User: An arginine near the end of this thioesterase from Bacilli is surrounded by residues of an 80-residue minibinder. How do the two proteins fit together?

Target: MEANEIEVYVRFSETDAAGHVNNTSYFLYLEEARTRFFNRNLRLDFNGTEGLSLNNFILASTKCDYISQAYAGEILKVNTTVSHIGNKSFTFNHVITHADTNKVVVRATATMVSFNYSRQQSQPIPEEIRIYLQRNLVIEGK

Starting binder: SEVVVNQVARKGDGTWFQLLVIERPSRADPSKVEYLVNLYSAPSQVAEKKRIERGIVPGDRPEDEIVNELMAGFKDFVNQ

The two are predicted to dock like this:
Amino acid sequence: MEANEIEVYVRFSETDAAGHVNNTSYFLYLEEARTRFFNRNLRLDFNGTEGLSLNNFILASTKCDYISQAYAGEILKVNTTVSHIGNKSFTFNHVITHADTNKVVVRATATMVSFNYSRQQSQPIPEEIRIYLQRNLVIEGK
Amino acid sequence: SEVVVNQVARKGDGTWFQLLVIERPSRADPSKVEYLVNLYSAPSQVAEKKRIERGIVPGDRPEDEIVNELMAGFKDFVNQ
Repeated sequence: MEANEIEVYVRFSETDAAGHVNNTSYFLYLEEARTRFFNRNLRLDFNGTEGLSLNNFILASTKCDYISQAYAGEILKVNTTVSHIGNKSFTFNHVITHADTNKVVVRATATMVSFNYSRQQSQPIPEEIRIYLQRNLVIEGK
Repeated sequence: SEVVVNQVARKGDGTWFQLLVIERPSRADPSKVEYLVNLYSAPSQVAEKKRIERGIVPGDRPEDEIVNELMAGFKDFVNQ
């Protein structure tokens, strides 16, 4: 599987009365894509290990632009990249497309914040994660 | 096999490139590691990518050293 992408099968329960995917269902697809990105590229998961886990990153904000529709039975791709790295936060960029045509369905961003639950406050991104984020950061060329 | 670099670049003309570096056991000596280095291009972020270069780098130096060199080369490439 591509390191930046997952496939999602659209279930009937994820559509509304008009027959297309409910806008809120896209947030579930994006959350799955972020989880897989953490596992594959940042070496984190939810089930935890001794030390740092995926639970130390929270979704602080997200924005979705709904470009076209998708329907039950279709397969979507969710492309995920890191677009910005701050001291305590970083930003994902997401694009959802139809898997067969690459037609854009959603463009989204998500801001993730490094969080210390013991202190109930944000914290600088741990260095070992910062290194992996830097290895995944989209760069601009000429 | 583990992804150690997944760096994407966007050029001013809209072309996308990806450096994908995967650590794997060496074919010649499975007790050692090697790095499979792939360079891809695509006409957009979501278009099907095409591999334009492939190489293998032996893991005979620290990972950070190899990765930093590959990432620097990628940055030079996308700035041409």

Advisor: That arginine is the target's R135. It forms salt bridges with binder E63 and D64, and lies against V67 and M71 of the same helix. The binder's first strand pairs backbone to backbone with the target's tail, from R135 to G141, while a binder loop reaches target N79, V95 and T97. Every structure and binding outcome here is a computational prediction, not a measurement.

User: Taking the starting binder as the working design, what does F74L do?

Advisor: Predicted binding is much weaker. F74, on the binder's helix, rests against target I139, and leucine only grazes it. Elsewhere, the binder loses its salt bridge to target R43 and hydrogen bonds to R135 and N41. The aromatic ring probably fills a space beside I139 that the smaller leucine cannot, so F74 stays.

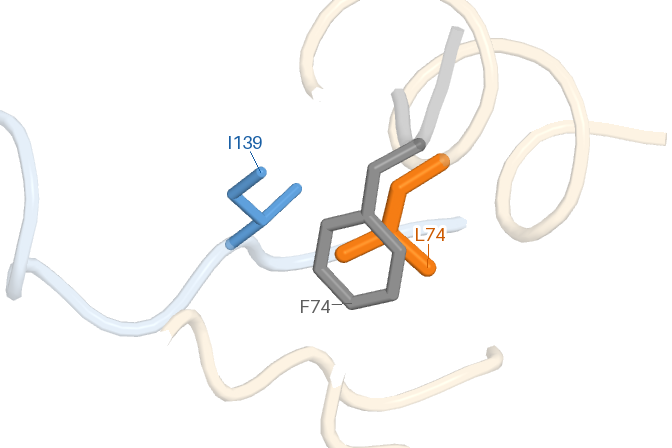
F74L beside target I139, with the old side chain gray, the new one orange and target residues blue. Here and below, any dashes link polar atoms that lie close in one sampled model; the text goes by what most predictions agree on, which may be fewer bonds.

User: What about A47L in the binder's loop?

Advisor: This candidate comes out far behind in the prediction. Alanine makes only glancing contact with target N102, and with leucine the binder cannot be placed reliably on the target. There may be too little room for a larger side chain, but that is a guess without a dependable structure.

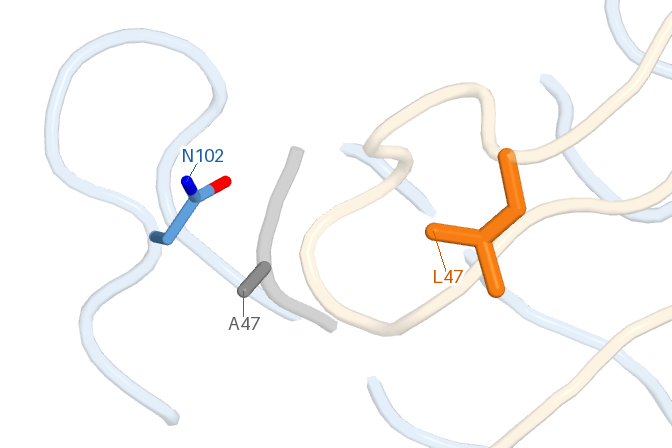
A47L near target N102, with the variant laid onto the earlier design's pose.

User: And V46T, next door?

Advisor: Predicted affinity is about the same. Valine sits against target V95 and T97. Threonine keeps those contacts, touches target N79 and adds a backbone hydrogen bond to K77, while binder V5 settles against R135. The two side chains share a branched shape, which likely explains the tolerance. With no clear gain, valine stays.

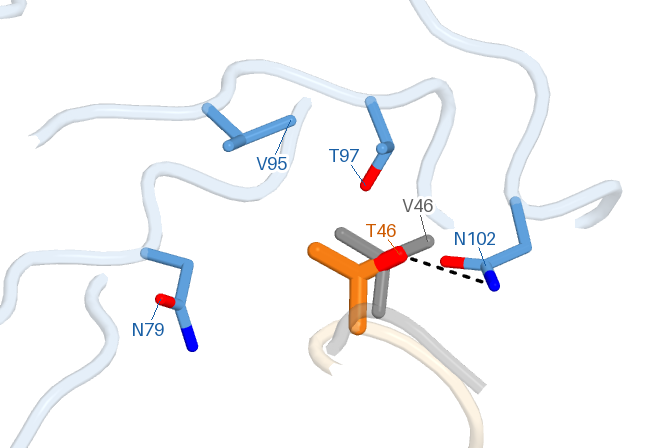
V46T with target N79, V95, T97 and N102.

User: How does R10Q fare in the first strand?

Advisor: It is predicted to weaken binding greatly. Both residues make the same backbone hydrogen bonds with target I139 and G141, though the bond from binder N6 to target N41 disappears. The local contacts do not explain so large a drop. Removing a positive charge near target E140 is one possible cause.

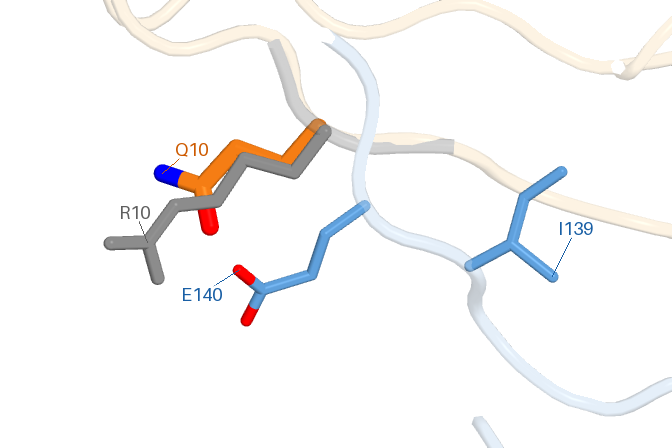
R10Q with target I139 and E140.

User: What happens with Q7A?

Advisor: The substitution is expected to hurt badly. Binder Q7 pairs its backbone with target R135, while its side chain hydrogen-bonds to the backbone of L137 and leans on I139. The alanine candidate has no trustworthy bound arrangement. A methyl group offers neither glutamine's reach nor its amide, which may leave the strand poorly anchored.

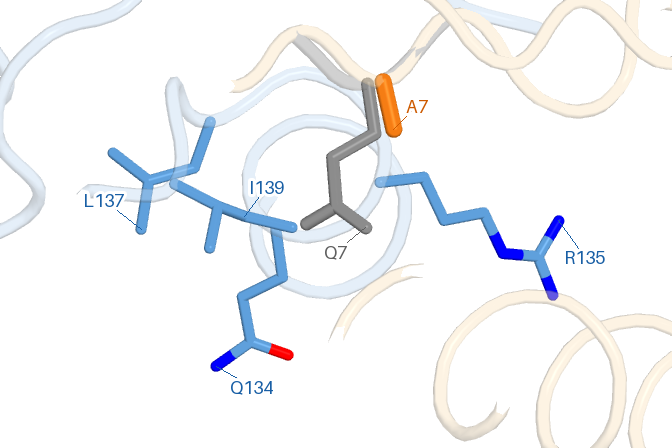
Q7A with target Q134, R135, L137 and I139.

User: What does V8R do?

Advisor: It comes out ahead in the prediction and becomes the working design. Valine lies against target V138 and pairs its backbone with I139. Arginine keeps the pairing and trades the V138 contact for a hydrogen bond to target N4, suggesting that a polar group suits this spot.

Elsewhere, binder W16 now meets V138, V5 touches R135, and the backbone of V46 bonds to target N102. The hydrogen bonds from binder N6 to target N41 and from Q45 to target N79 drop out.

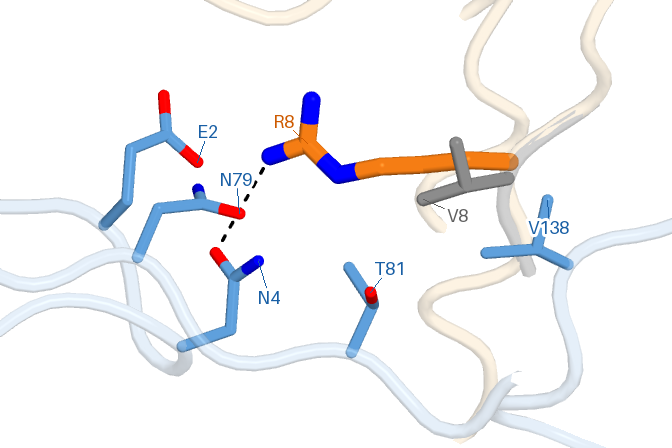
V8R with target E2, N4, N79, T81 and V138.

User: What about G12K, just past the strand?

Advisor: Predicted affinity is lower than for the working design. Glycine only brushes target G141 and K142. Lysine lies against K142, but binder K11 loses its own contact there, and the backbone bonds from V4 and Q7 to target R135 vanish. The loop may need glycine's flexibility, or another positive charge may be unwelcome beside K142. G12 stays.

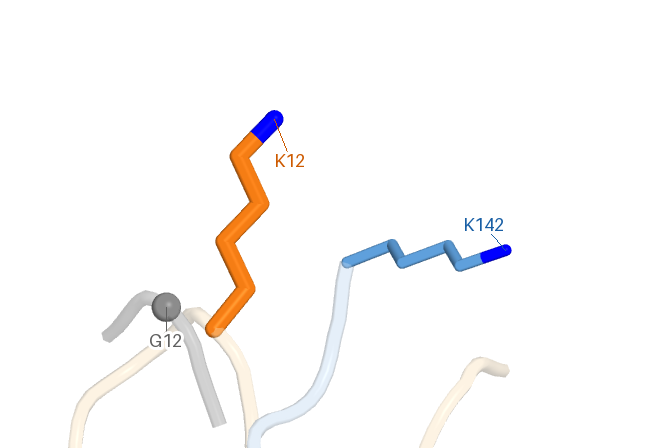
G12K beside target K142.

User: Back at position 8, what does R8N give?

Advisor: Predicted binding is stronger, and this candidate becomes the working design. Asparagine keeps arginine's hydrogen bond to target N4 and the backbone pairing with I139. Binder N6 and Q18 now also bond to N4, and N6 regains target N41. Bonds from Q7 to target Q134 and from V46 to N102 are lost.

Reaching N4 evidently needs no positive charge. The compact amide may leave room for neighbouring side chains to gather around it.

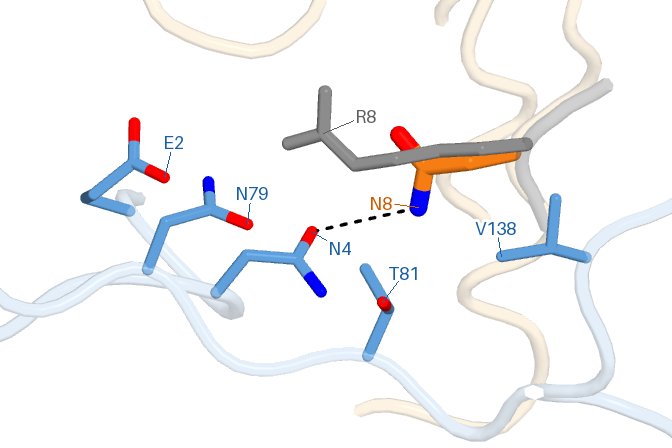
R8N with target E2, N4, N79, T81 and V138.

User: How does Q7S compare?

Advisor: It falls far behind in the prediction. Serine hydrogen-bonds to the backbone of target R135, but glutamine's contacts with L137 and I139 are gone, as is the backbone pairing of positions 6 and 7 with R135. Binder N8 also lets go of target N4, and V78 of G141. Serine is polar, but seems too short to do glutamine's job.

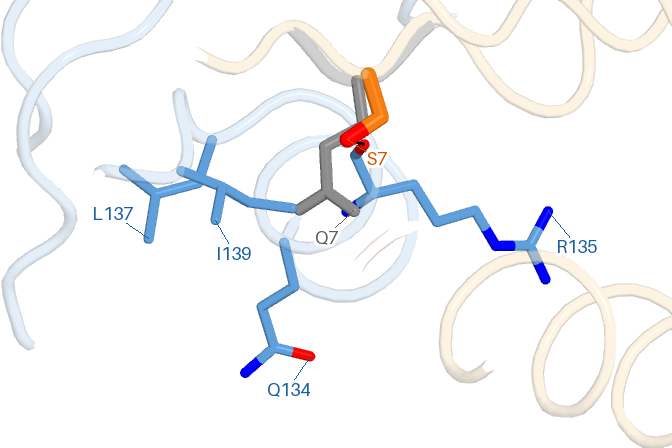
Q7S with target Q134, R135, L137 and I139.

User: And N6V?

Advisor: Predicted affinity is much lower. Binder N6 hydrogen-bonds to target N4 and N41. Valine keeps the backbone pairing with R135 and nestles against target A3 and N4, but its side chain cannot hydrogen-bond. The bonds from binder V4 to R135 and from N8 to N4 also go. New bonds from Q7 to target Q134 and from G12 to K142 do not compensate, so this polar corner appears to suit an amide.

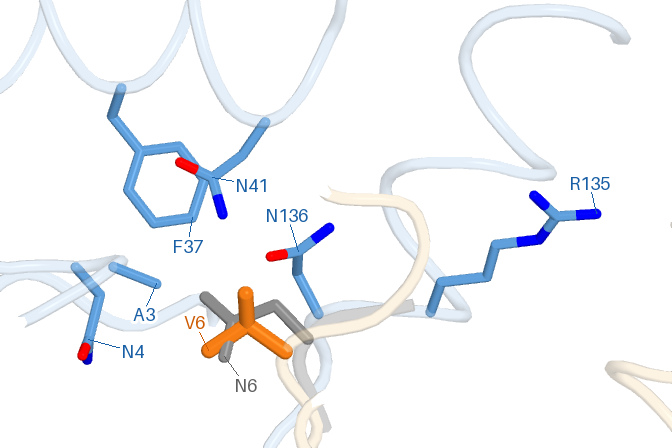
N6V with target A3, N4, F37, N41, R135 and N136.

User: What does E2F do near the start of the binder?

Advisor: Predicted binding is essentially unchanged. Glutamate lies along target R43 and forms a salt bridge with it, whereas phenylalanine keeps only the surface contact. Either the salt bridge adds little or the ring makes up for it. The working design keeps E2.

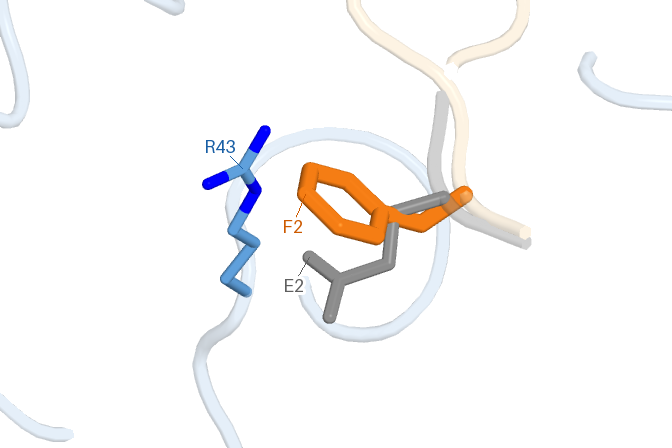
E2F beside target R43.

User: What about Q7L?

Advisor: It is predicted to weaken binding sharply. Leucine preserves the backbone pairing with target R135, but loses the bond to L137 and the contact with I139. Binder N6 also parts from target N41, and N8 from N4. Alongside alanine and serine, this suggests that position 7 needs length and a hydrogen-bonding tip together.

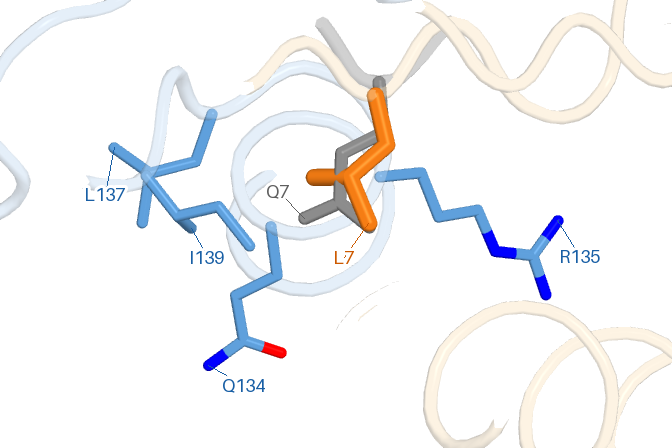
Q7L with target Q134, R135, L137 and I139.

User: How does Q45N fare in the loop?

Advisor: This candidate ends up far behind in the prediction. In the working design, binder Q45 again hydrogen-bonds to target N79, and asparagine does so too. The contacts therefore leave the drop unexplained, although a shorter side chain might strain the loop to make the same bond.

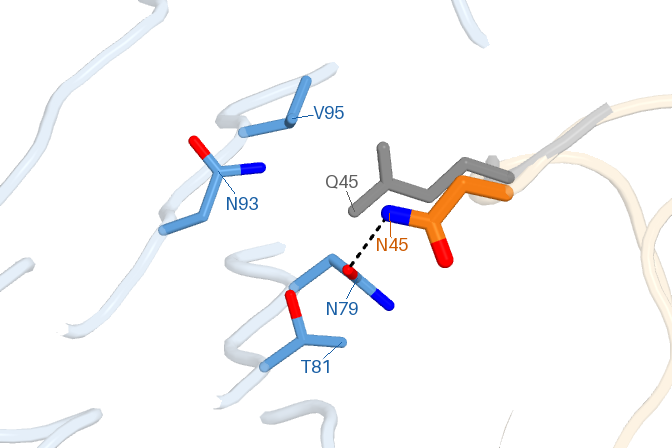
Q45N with target N79, T81, N93 and V95.

User: And V46D?

Advisor: Predicted binding is far weaker. Valine covers target V95 and T97, and in the working design its backbone bonds to K77. Aspartate abandons these for contact with target V104 and a salt bridge with R107. Binder N6 and N8 lose their side-chain bonds to the target as well. Since neutral threonine is tolerated, the likely trouble is putting a charge on a partly hydrophobic patch.

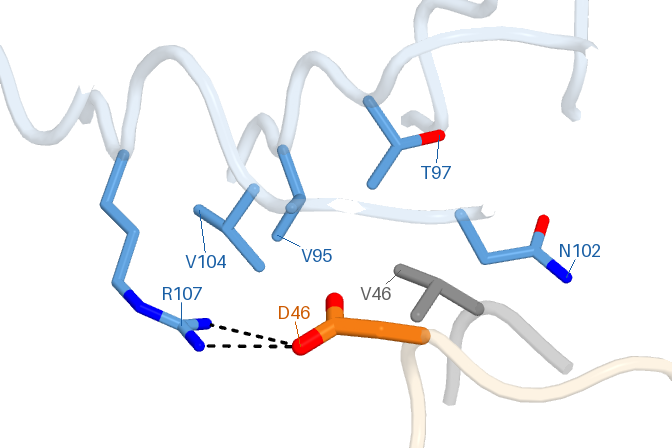
V46D with target V95, T97, N102, V104 and R107.

User: What happens with E63D on the helix?

Advisor: It is expected to hurt. Glutamate forms a salt bridge with target R135, while aspartate has no lasting contact with the target. The backbone bond from binder V4 to R135 goes too. The charge is the same, so the shorter side chain probably just fails to reach.

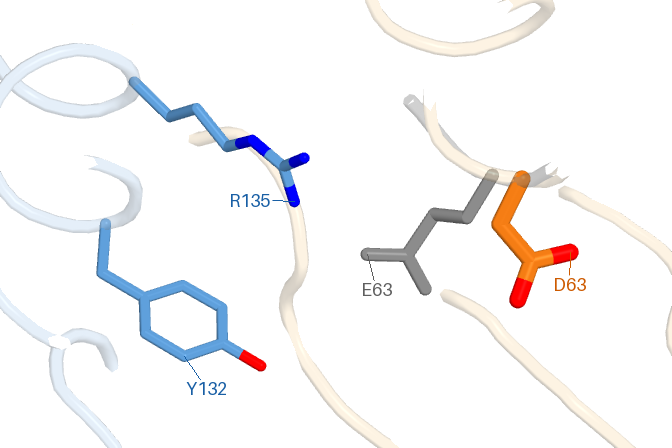
E63D with target Y132 and R135.

User: What about N79E at the binder's far end?

Advisor: Predicted affinity drops. Binder N79 rests against target K142 and hydrogen-bonds to its backbone. Glutamate might seem a natural partner for lysine, yet it hardly meets it, and binder K11 and V78 lose contact with K142 and G141, respectively. Unlike asparagine, glutamate has no side-chain hydrogen-bond donor, which may matter here.

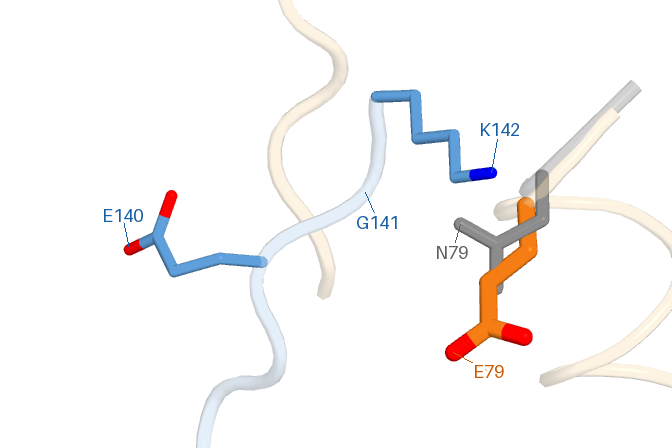
Binder N79E with target E140, G141 and K142.

User: What does E2I do?

Advisor: The prediction puts it level with the working design. Like phenylalanine, isoleucine stays against target R43 without glutamate's salt bridge. Two quite different nonpolar replacements are tolerated, so the charge seems dispensable. Neither offers a gain, and binder E2 stays.

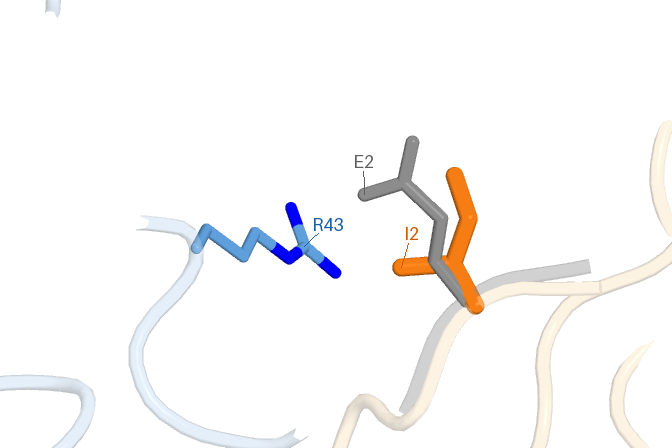
E2I beside target R43.

User: And A9Q?

Advisor: Binding is predicted to be much weaker. Alanine and glutamine both touch target I139, but with glutamine the neighbours come loose. Binder Q7 loses its bond to target L137, N8 its bond to N4, and K11 its contact with K142. The larger side chain probably crowds the paired strands, so A9 stays.

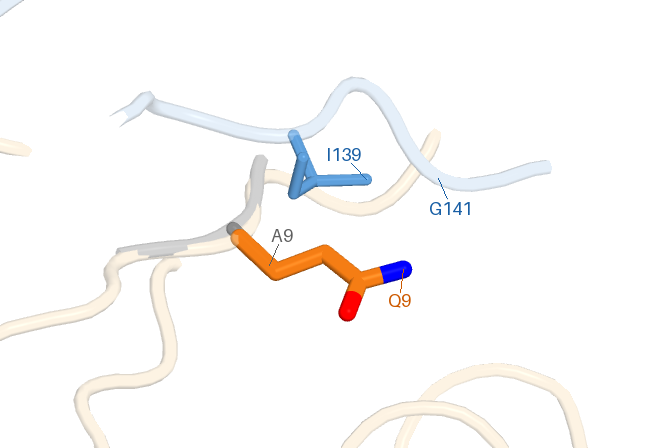
A9Q with target I139 and G141.

User: Which design is best overall?

Advisor: It is the working design from R8N. Its only difference from the start is V8N, reached by way of arginine, and its predicted binding is much stronger, with a confidently modelled interface.

Final binder: SEVVVNQNARKGDGTWFQLLVIERPSRADPSKVEYLVNLYSAPSQVAEKKRIERGIVPGDRPEDEIVNELMAGFKDFVNQ

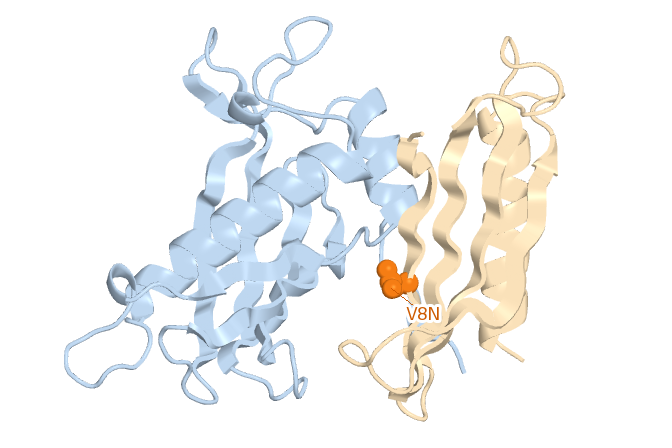
The whole final complex, with the target pale blue, the binder pale orange and the side chain that differs from the start as orange spheres.

User: What does this target want from a binder?

Advisor: The predictions favor a strand that pairs with the target's tail from R135 to G141, with specific side chains along it. Asparagines at binder positions 6 and 8, joined by Q18, hydrogen-bond to target N4. Position 7 favors glutamine, which reaches the backbone of L137. Position 9 favors alanine, position 10 an arginine, which forms a salt bridge with target E140 in the final model, and position 12 a glycine.

On the helix, the predictions favor glutamate's reach at 63 toward target R135, an aromatic ring at 74 against I139, and asparagine at 79 for K142. In the loop, they favor glutamine at 45, a small branched neutral residue at 46 over target V95 and T97, and alanine at 47. Binder position 2 accepts acidic or nonpolar side chains.

They disfavor shortening side chains that must reach the target, adding bulk at 9, 12 or 47, putting nonpolar residues at 6 or 7, and placing a negative charge at 46 or 79.